A phenylalanine on a target loop, contacted by five residues of the starting binder, marks this site on an ABC-2 type transport system ATP-binding protein from Chitinophagaceae.

Target: MLEILNIKKGFHSELLLNIPYIKLEGGVYWLEGVNGSGKTTLFKMIAGLLPFEGDVKIDGISLKKQPVTYRQRISLAETEPLFPRFLTGIELIHFYYSVRKVQPKEVNPLLELYAMNSFINDTVGTYSAGMIKKLSLVLALIGNPSWIILDEPFITLDAVSCRLTLSLFAERCQNFNTNFFISSHQDLHSAAYDPGTRLCIRDQNLAFE

Starting 71-residue minibinder: DDDDDEEATKVFKKILKKGKKEVKENPEDVDEEFKAFLKDVDDDDDEDILLKKFKKFKNFNFKVWFFLEKQ

The predicted pose of the binder on its target:
């Protein structure tokens, strides 16, 4: 369960977000809104990476009062992640496993799923945008956090990888009780692929549709 | 759990060492913000000191990762 409590965020004297209260019980949530409505800002705030007025809780654990415990329950895959160019994909994966305190042996199925073995040992500076996106998705899944926040996770993926990703999310929801909060401008979720709940940012507030 | 915390610090220190070598050999392959961070870090810095110095680092992905170890 993810709760938003009196979030206010603005910059340069302009209010961007004003969200009194909303509760996401669990499952898959799709965030909609026009460009510039605050989707990326909201996601960074929920991930604990951007300061704001108010609070966010995961299963009663407060980002403001228990920031370290809160961050263990959440991950964020950004639209354009910045990884150090000199590191290899496998070095980044190993670091994420060490931070999440899990064994790295569980990564091989994900690498095979996305066909990453051919490049995972190359430095990230050589990766295409699609390769970066695949790596970002793998890193976000490490340690099975309770909530996985995904900002434009599909924009550089081919159609096969998009379907594999959606199937993986469904499997994680079913087998691990993982929850997803996803923003995407692409119409990848025809009625057959979209079992989740929709939210929209409208008039600086977050609401169910 | 203490051993797991030390493991993450070991891995991070290996990343820092590789970054320092890369600055010497291929400086164009290292972010300017990360270069500045590498100049600020001492080899003998412990985890708490590294965390304080890392808070100045604007690279979002590294900042999130390091904060997960603070319990």
């Amino acid at each position: 369960m993810l709760e938003i409590l009196n979030i206010k965020k603005g910059f340069h004297s302009e209010l961007l977000l004003n969200i009194p209260y909303i509760k996401l019980e669990g499952g898959v949530y799709w965030l909609e809104g026009v460009n510039g409505s605050g989707k990326t800002t909201l996601f960074k705030m929920i991930a604990g990476l951007l300061p704001f007025e108010g609070d966010v809780k995961i299963d009663g654990i407060s980002l403001k009062k228990q920031p370290v415990t809160y961050r263990q329950r959440i991950s964020l895959a950004e639209t354009e992640p910045l990884f150090p160019r000199f590191l290899t994909g496998i070095e980044l994966i190993h670091f994420y496993y060490s931070v999440r305190k899990v064994q790295p042996k569980e990564v091989n199925p994900l690498l095979e799923l996305y066909a990453m073995n051919s490049f995972i040992n190359d430095t990230v500076g050589t990766y295409s945008a699609g390769m970066i996106k695949k790596l970002s998705l793998v890193l976000a899944l490490i340690g099975n956090p309770s909530w996985i926040i995904l900002d434009e996770p599909f924009i550089t993926l081919d159609a096969v990888s998009c379907r594999l990703t959606l199937s993986l999310f469904a499997e994680r929801c079913q087998n691990f009780n993982t929850n997803f909060f996803i923003s995407s401008h692409q119409d990848l979720h025809s009625a057959a692929y979209d079992p989740g709940t929709r939210l929209c940012i409208r008039d600086q507030n977050l609401a169910f549709e | 759990d203490d051993d797991d915390d030390e493991e993450a610090t070991k891995v991070f220190k290996k990343i820092l060492k590789k970054g320092k070598k890369e600055v010497k050999e291929n400086p164009e392959d290292v972010d300017e913000e990360f270069k500045a961070f590498l100049k600020d870090v001492d080899d003998d810095d412990d985890e708490d000191i590294l965390l304080k110095k890392f808070k100045k680092f604007k690279n979002f992905n590294f900042k999130v990762w390091f904060f997960l170890e603070k319990q």

All structures and binding outcomes here are computational estimates, and none has been measured. Each step makes substitutions in the current lead, the best binder so far.

## Step 1

F54, in binder helix 3, has no steady target contact. How should F to A at position 54 compare with the starting design?

Result: Binding is likely comparable, so the lead stands. Alanine makes no steady contact either, suggesting that the ring is dispensable.

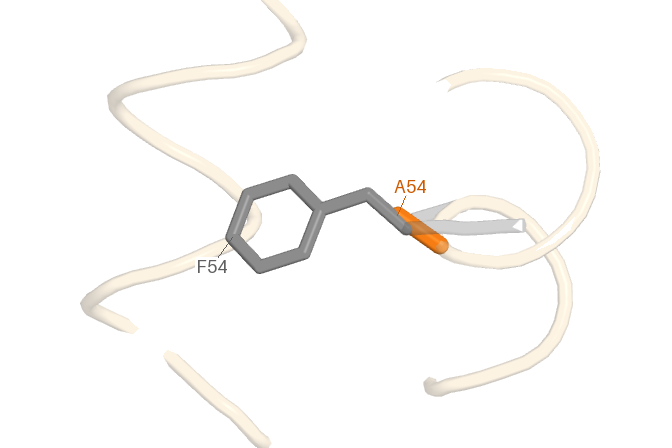
F to A at position 54, old side chain gray and new orange, with no target residue (blue elsewhere) close enough to draw. Only one of the repeated predictions is pictured each time, with dashes for its possible hydrogen bonds; a bond that most other predictions lack is treated as absent in the text.

## Step 2

Binder A8 touches target S98 and V99, F34 touches target F86, and L68 touches target R71, V99 and R100. Would A to V at position 8, F to Y at 34 and L to F at 68 beat the current lead?

Result: Probably not; the variant falls short. It cannot be placed reliably on the target. All three side chains grow, so crowding is plausible.

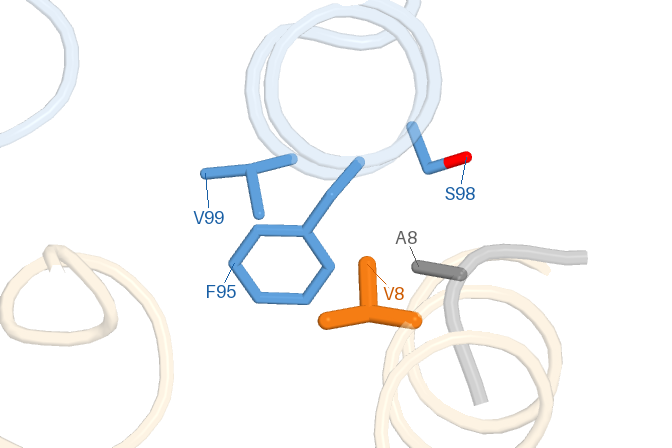
A to V at position 8, with target F95, S98 and V99.

## Step 3

Binder loop residue D29 grazes target R85 and F86, F62 rests on target P84, and F54 lacks a steady partner. How do D to E at position 29, F to A at 54 and F to Y at 62 affect the favorability of binding?

Result: It is predicted to rise, and all three carry forward. E29 forms a salt bridge with target R85, probably through its longer reach, while Y62 keeps the proline contact. A54 was neutral alone, which points to the other two without separating them.

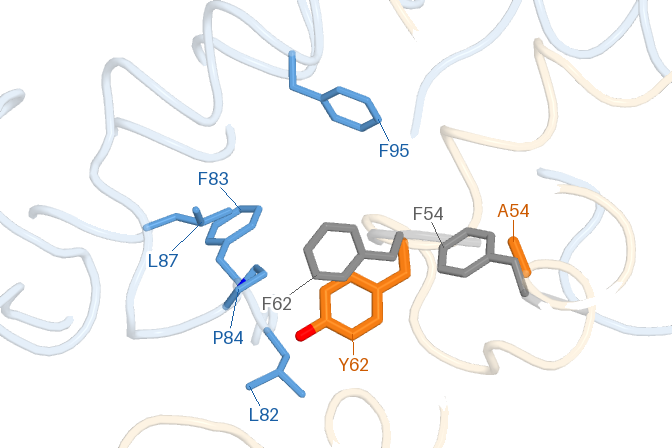
F to Y at position 62 and F to A at 54, with target P84 and F95.

## Step 4

Binder K18 and V30 touch target F86, while K18 and E69 form salt bridges with target E91 and R71, respectively. Do K to Y at position 18, V to L at 30 and E to I at 69 push affinity up or down?

Result: Far down, by prediction, with no dependable bound arrangement. Removing the charges behind two salt bridges is a likely cause.

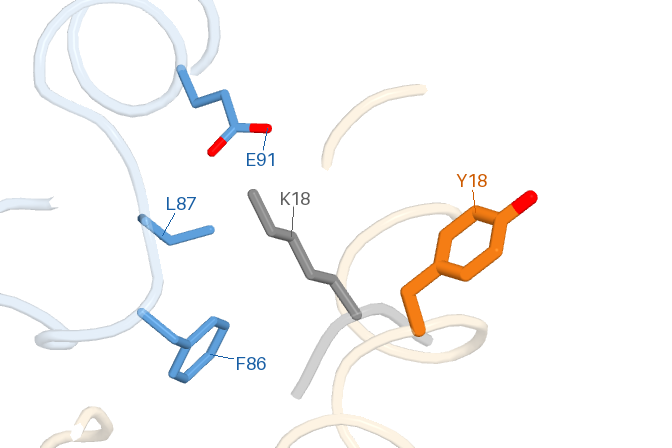
K to Y at position 18, overlaid on the earlier pose, with target F86 and E91.

## Step 5

Binder N59 hydrogen-bonds to the backbone of target L82, V64 touches target Y96, and W65 touches target F95. Would N to P at position 59, V to L at 64 and W to K at 65 improve the binder?

Result: Probably not; it looks worse. The binder shifts, P59 and L64 lack steady contacts, and K65 only brushes target L49. Proline's inability to donate a hydrogen bond and the lost aromatic packing may both contribute.

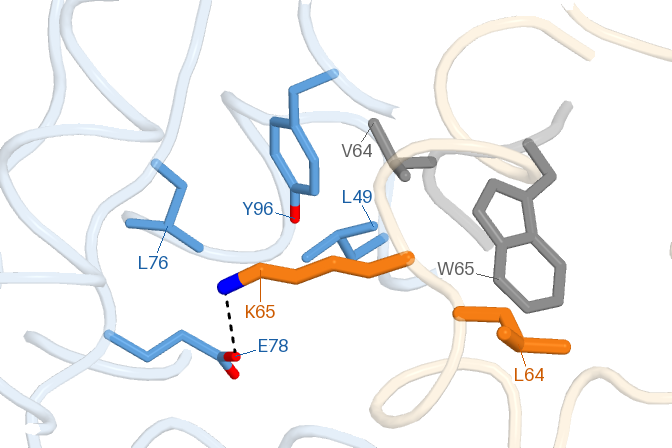
W to K at position 65 and V to L at 64, old binder overlaid on the new pose, with target L49 and Y96.

## Step 6

Binder loop residue V64 lies against target Y96. Is V to Y at position 64 likely to strengthen binding?

Result: No, it is probably neutral and is not kept. Y64 retains that contact and hydrogen-bonds to target R100, but binder Q71 loses target P67, possibly offsetting the gain.

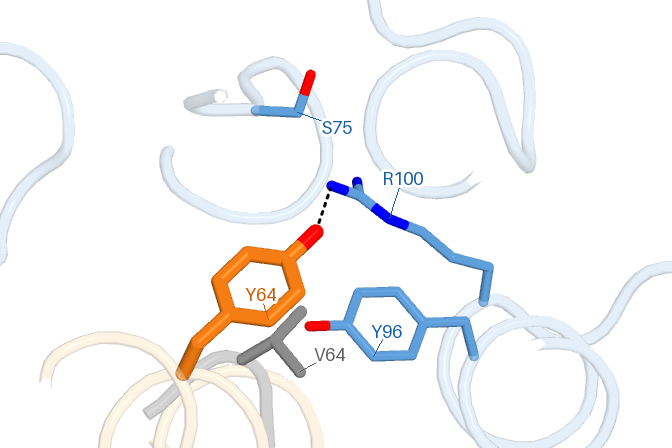
V to Y at position 64, with target Y96 and R100.

## Step 7

F12, in binder helix 1, sits against target F95. What is expected of F to Y at position 12?

Result: Binding is likely impaired. Y12 still meets target F95, but binder F67 loses target R71. The added hydroxyl may be costly in a nonpolar contact.

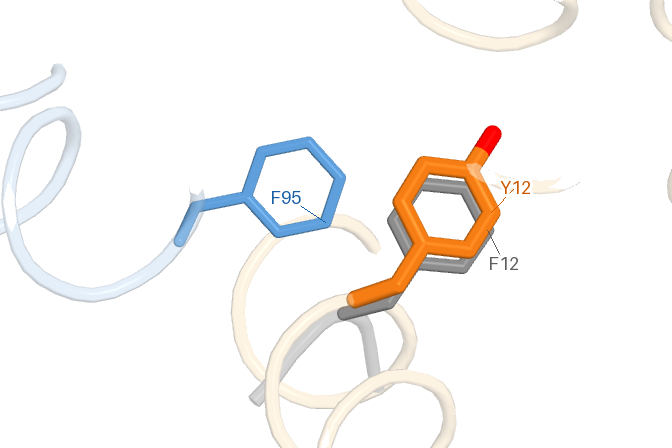
F to Y at position 12, with target F95.

## Step 8

Binder V30 touches target F86, Y62 touches target P84, and E69 pairs with target R71. Would V to I at position 30, Y to F at 62 and E to L at 69 outperform the current lead?

Result: Probably not; predicted binding is weaker. I30 keeps its partner, F62 loses steady contact, and L69 touches target R71 without a salt bridge. Either loss could matter.

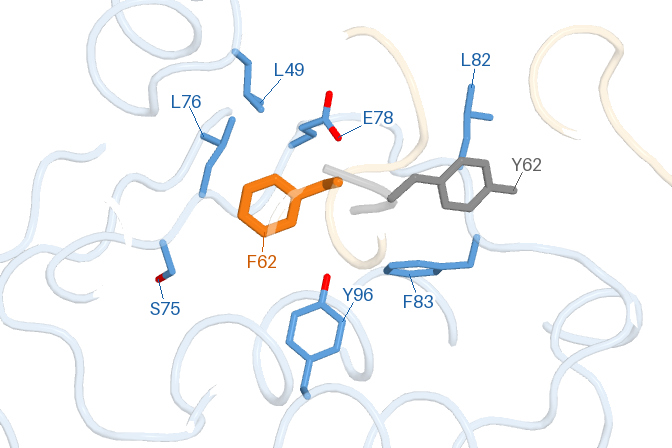
Y to F at position 62, with target L82, F83 and Y96.

## Step 9

Binder E7 grazes target H94 and S98, E29 pairs with target R85, and F60 lies against target A47, L49 and L76. How does binding respond to E to H at position 7, E to Q at 29 and F to E at 60?

Result: Its computed favorability falls. H7 meets target S98, but Q29 lacks the salt bridge and E60 only skims target L49 and L50. A carboxylate probably suits that hydrophobic patch poorly.

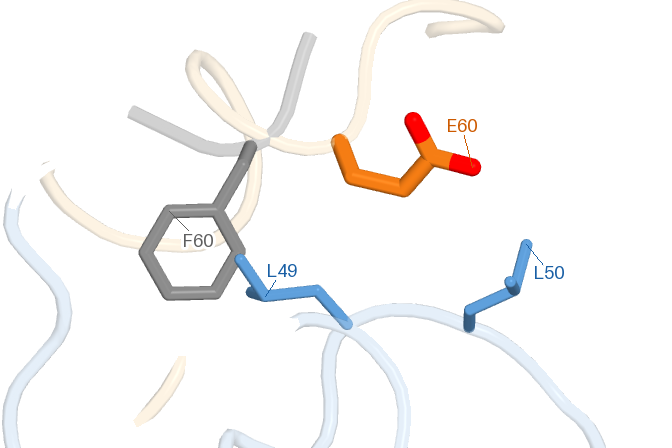
F to E at position 60, old binder overlaid on the new pose, with target L49 and L50.

## Step 10

Binder T9, E33 and K58, in helices 1, 2 and 3, have no steady target contacts. Which way do T to V at position 9, E to P at 33 and K to V at 58 move affinity?

Result: Sharply up, by prediction, and this becomes the current lead. The binder repositions, with V58 against target F95, Y96 and V99, P33 against target L82, and V9 still without a partner. Binder F34 also gains target P84, and A54 gains target F95. Better coverage of nonpolar surface probably helps, though no substitution is isolated.

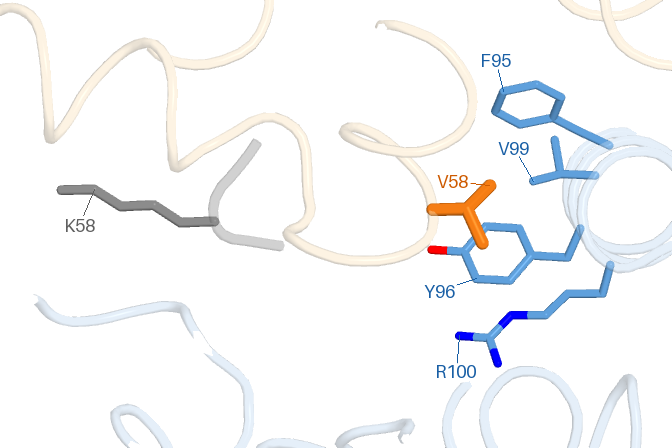
K to V at position 58, old binder overlaid on the new pose, with target F95, Y96 and V99.

## Step 11

Binder E22 touches target F86, F34 touches target P84 and F86, and V58 covers target F95, Y96 and V99. Would E to Y at position 22, F to H at 34 and V to N at 58 make a better binder?

Result: Probably not; it looks far worse. No reliable placement emerges, perhaps because two hydrophobic contact residues become polar.

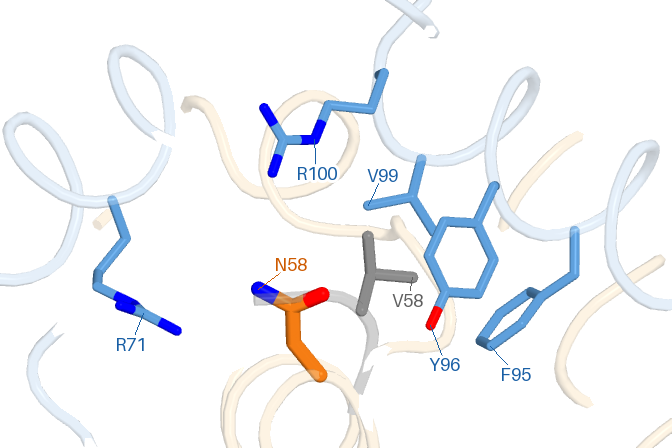
V to N at position 58, overlaid on the earlier pose, with target F95, Y96 and V99.

## Step 12

Binder F57 and V58 cover the target's F95 patch, while Y62 lies along target L82, F83 and P84, with a hydrogen bond to their backbone. Are F to L at position 57, V to K at 58 and Y to F at 62 likely to tighten binding?

Result: No, they probably weaken it greatly. L57 and K58 lack steady contacts, the binder shifts, and F62 meets target P84, L87 and F95. Lysine's charge may be unwelcome on that patch, and phenylalanine lacks tyrosine's hydrogen-bonding hydroxyl.

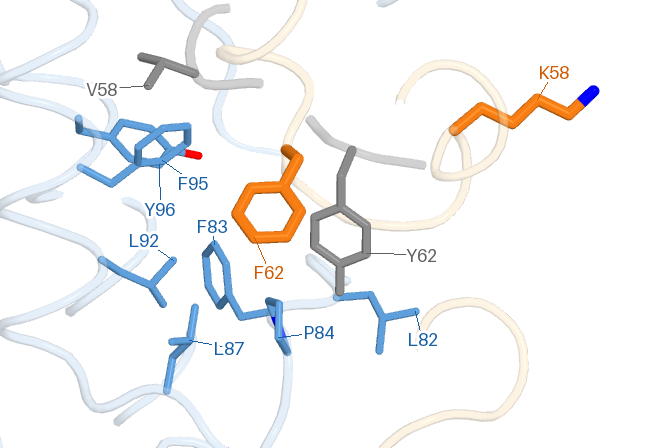
Y to F at position 62 and V to K at 58, with target P84, L87 and F95.

## Step 13

Binder V64 now has no steady target contact. How should V to Y at position 64 fare against the current lead?

Result: Binding is likely improved, and the substitution is kept. Y64 rests against target L49 and E78, hydrogen-bonding to the latter. The same substitution was neutral in step 6, so the repositioning in step 10 probably brought these partners within reach.

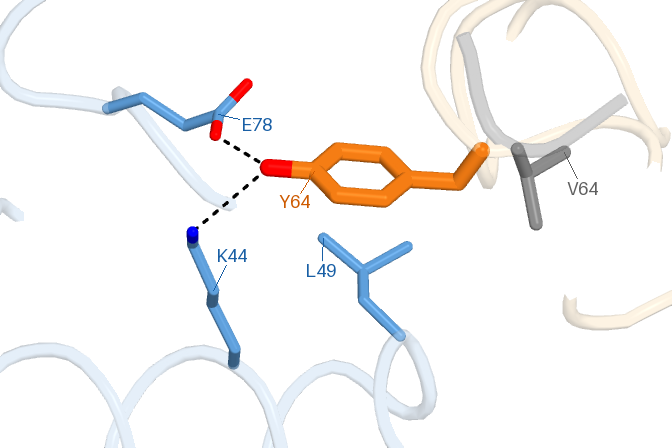
V to Y at position 64, with target K44, L49 and E78.

## Step 14

Binder E22 touches target F86, K55 touches target V99, and E47 has no steady partner. Would E to V at position 22, E to P at 47 and K to R at 55 beat the current lead?

Result: Probably not; they look even, and the lead stays. Both contacts persist, although R55 brings its positive charge near target K101.

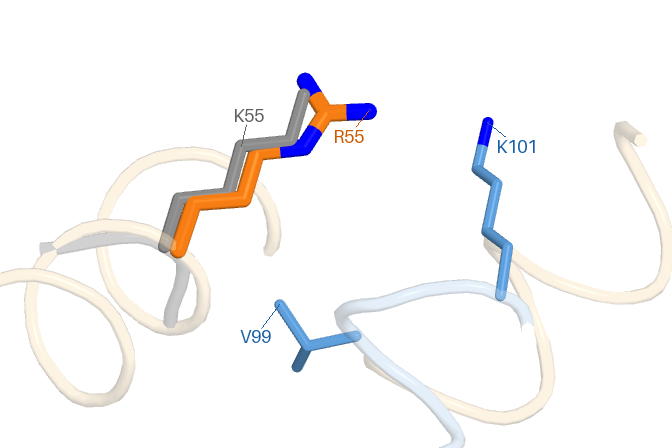
K to R at position 55, with target V99 and K101.

## Step 15

Binder loop residue D43 makes no lasting target contact. How does D to E at position 43 affect the favorability of binding?

Result: It is predicted to be about unchanged, and D43 stays. Glutamate preserves the charge and likewise finds no partner.

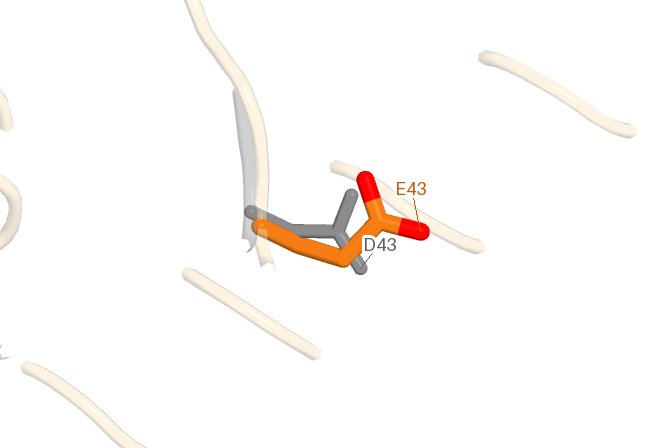
D to E at position 43, with no target residue close enough to draw.

## Step 16

Binder V11 touches target H94 and F95, Y62 lines target L82 through P84, and L68 grazes target G48. Do V to L at position 11, Y to M at 62 and L to Y at 68 raise or lower affinity?

Result: They are expected to lower it. L11 and M62 keep their partners and Y68 meets target R71, but binder E7 and N59 lose hydrogen bonds to target H94 and R100. Other contacts form, leaving the cause unclear.

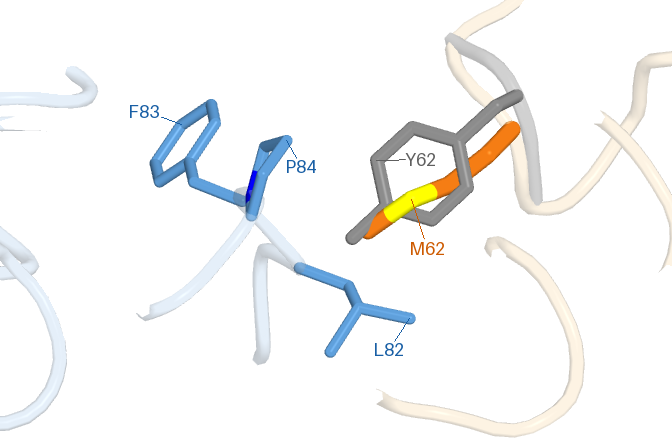
Y to M at position 62, with target L82, F83 and P84.

## Step 17

Binder K18 and K63 form salt bridges with target E91 and E78, respectively, and Y64 engages target L49 and E78. Would K to R at position 18, K to P at 63 and Y to W at 64 improve the binder?

Result: Probably not; it looks much worse, with no trustworthy placement. Losing both the charge and the hydroxyl facing target E78 may be responsible, and proline could distort the loop.

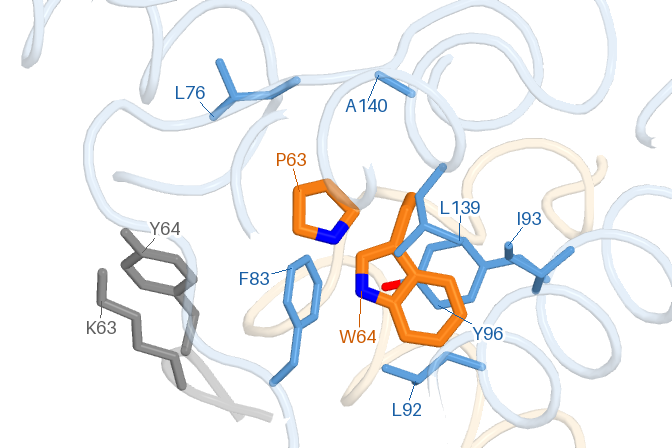
Y to W at position 64 and K to P at 63, overlaid on the earlier pose, with target L76, F83 and Y96.

## What the target wants

The best design comes from step 13 and is predicted to bind far better than the start. It carries V9, E29, P33, A54, V58, Y62 and Y64.

Final design: DDDDDEEAVKVFKKILKKGKKEVKENPEEVDEPFKAFLKDVDDDDDEDILLKKAKKFVNFNYKYWFFLEKQ

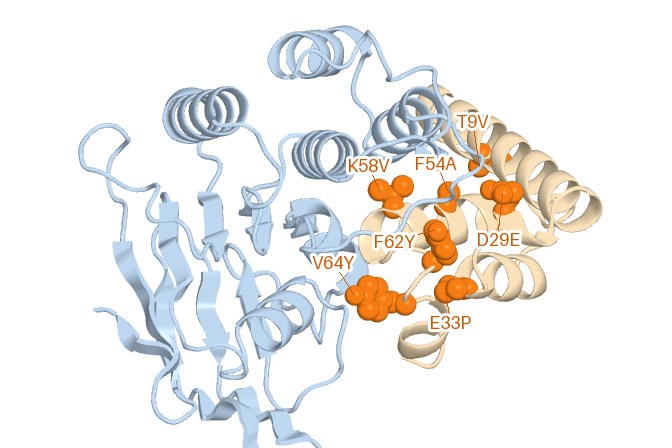
The final complex, target pale blue and binder pale orange, with side chains that differ from the start as orange spheres.

The predictions favor a nonpolar center: binder V11, F12, I15, A54 and F57 around target F95, with V58 also reaching target Y96 and V99. Along the target loop from L82 to F86, they favor hydrophobic or aromatic packing from binder V30, P33, F34 and Y62. Around these patches, they favor complementary charges, with binder K18, E29 and K63 facing target E91, R85 and E78, and a tyrosine at 64 that both packs and hydrogen-bonds.

They disfavor a hydroxyl on binder F12 and, on evidence from combined substitutions, polar residues at 58 or 60, replacement of Y62, and lost salt bridges.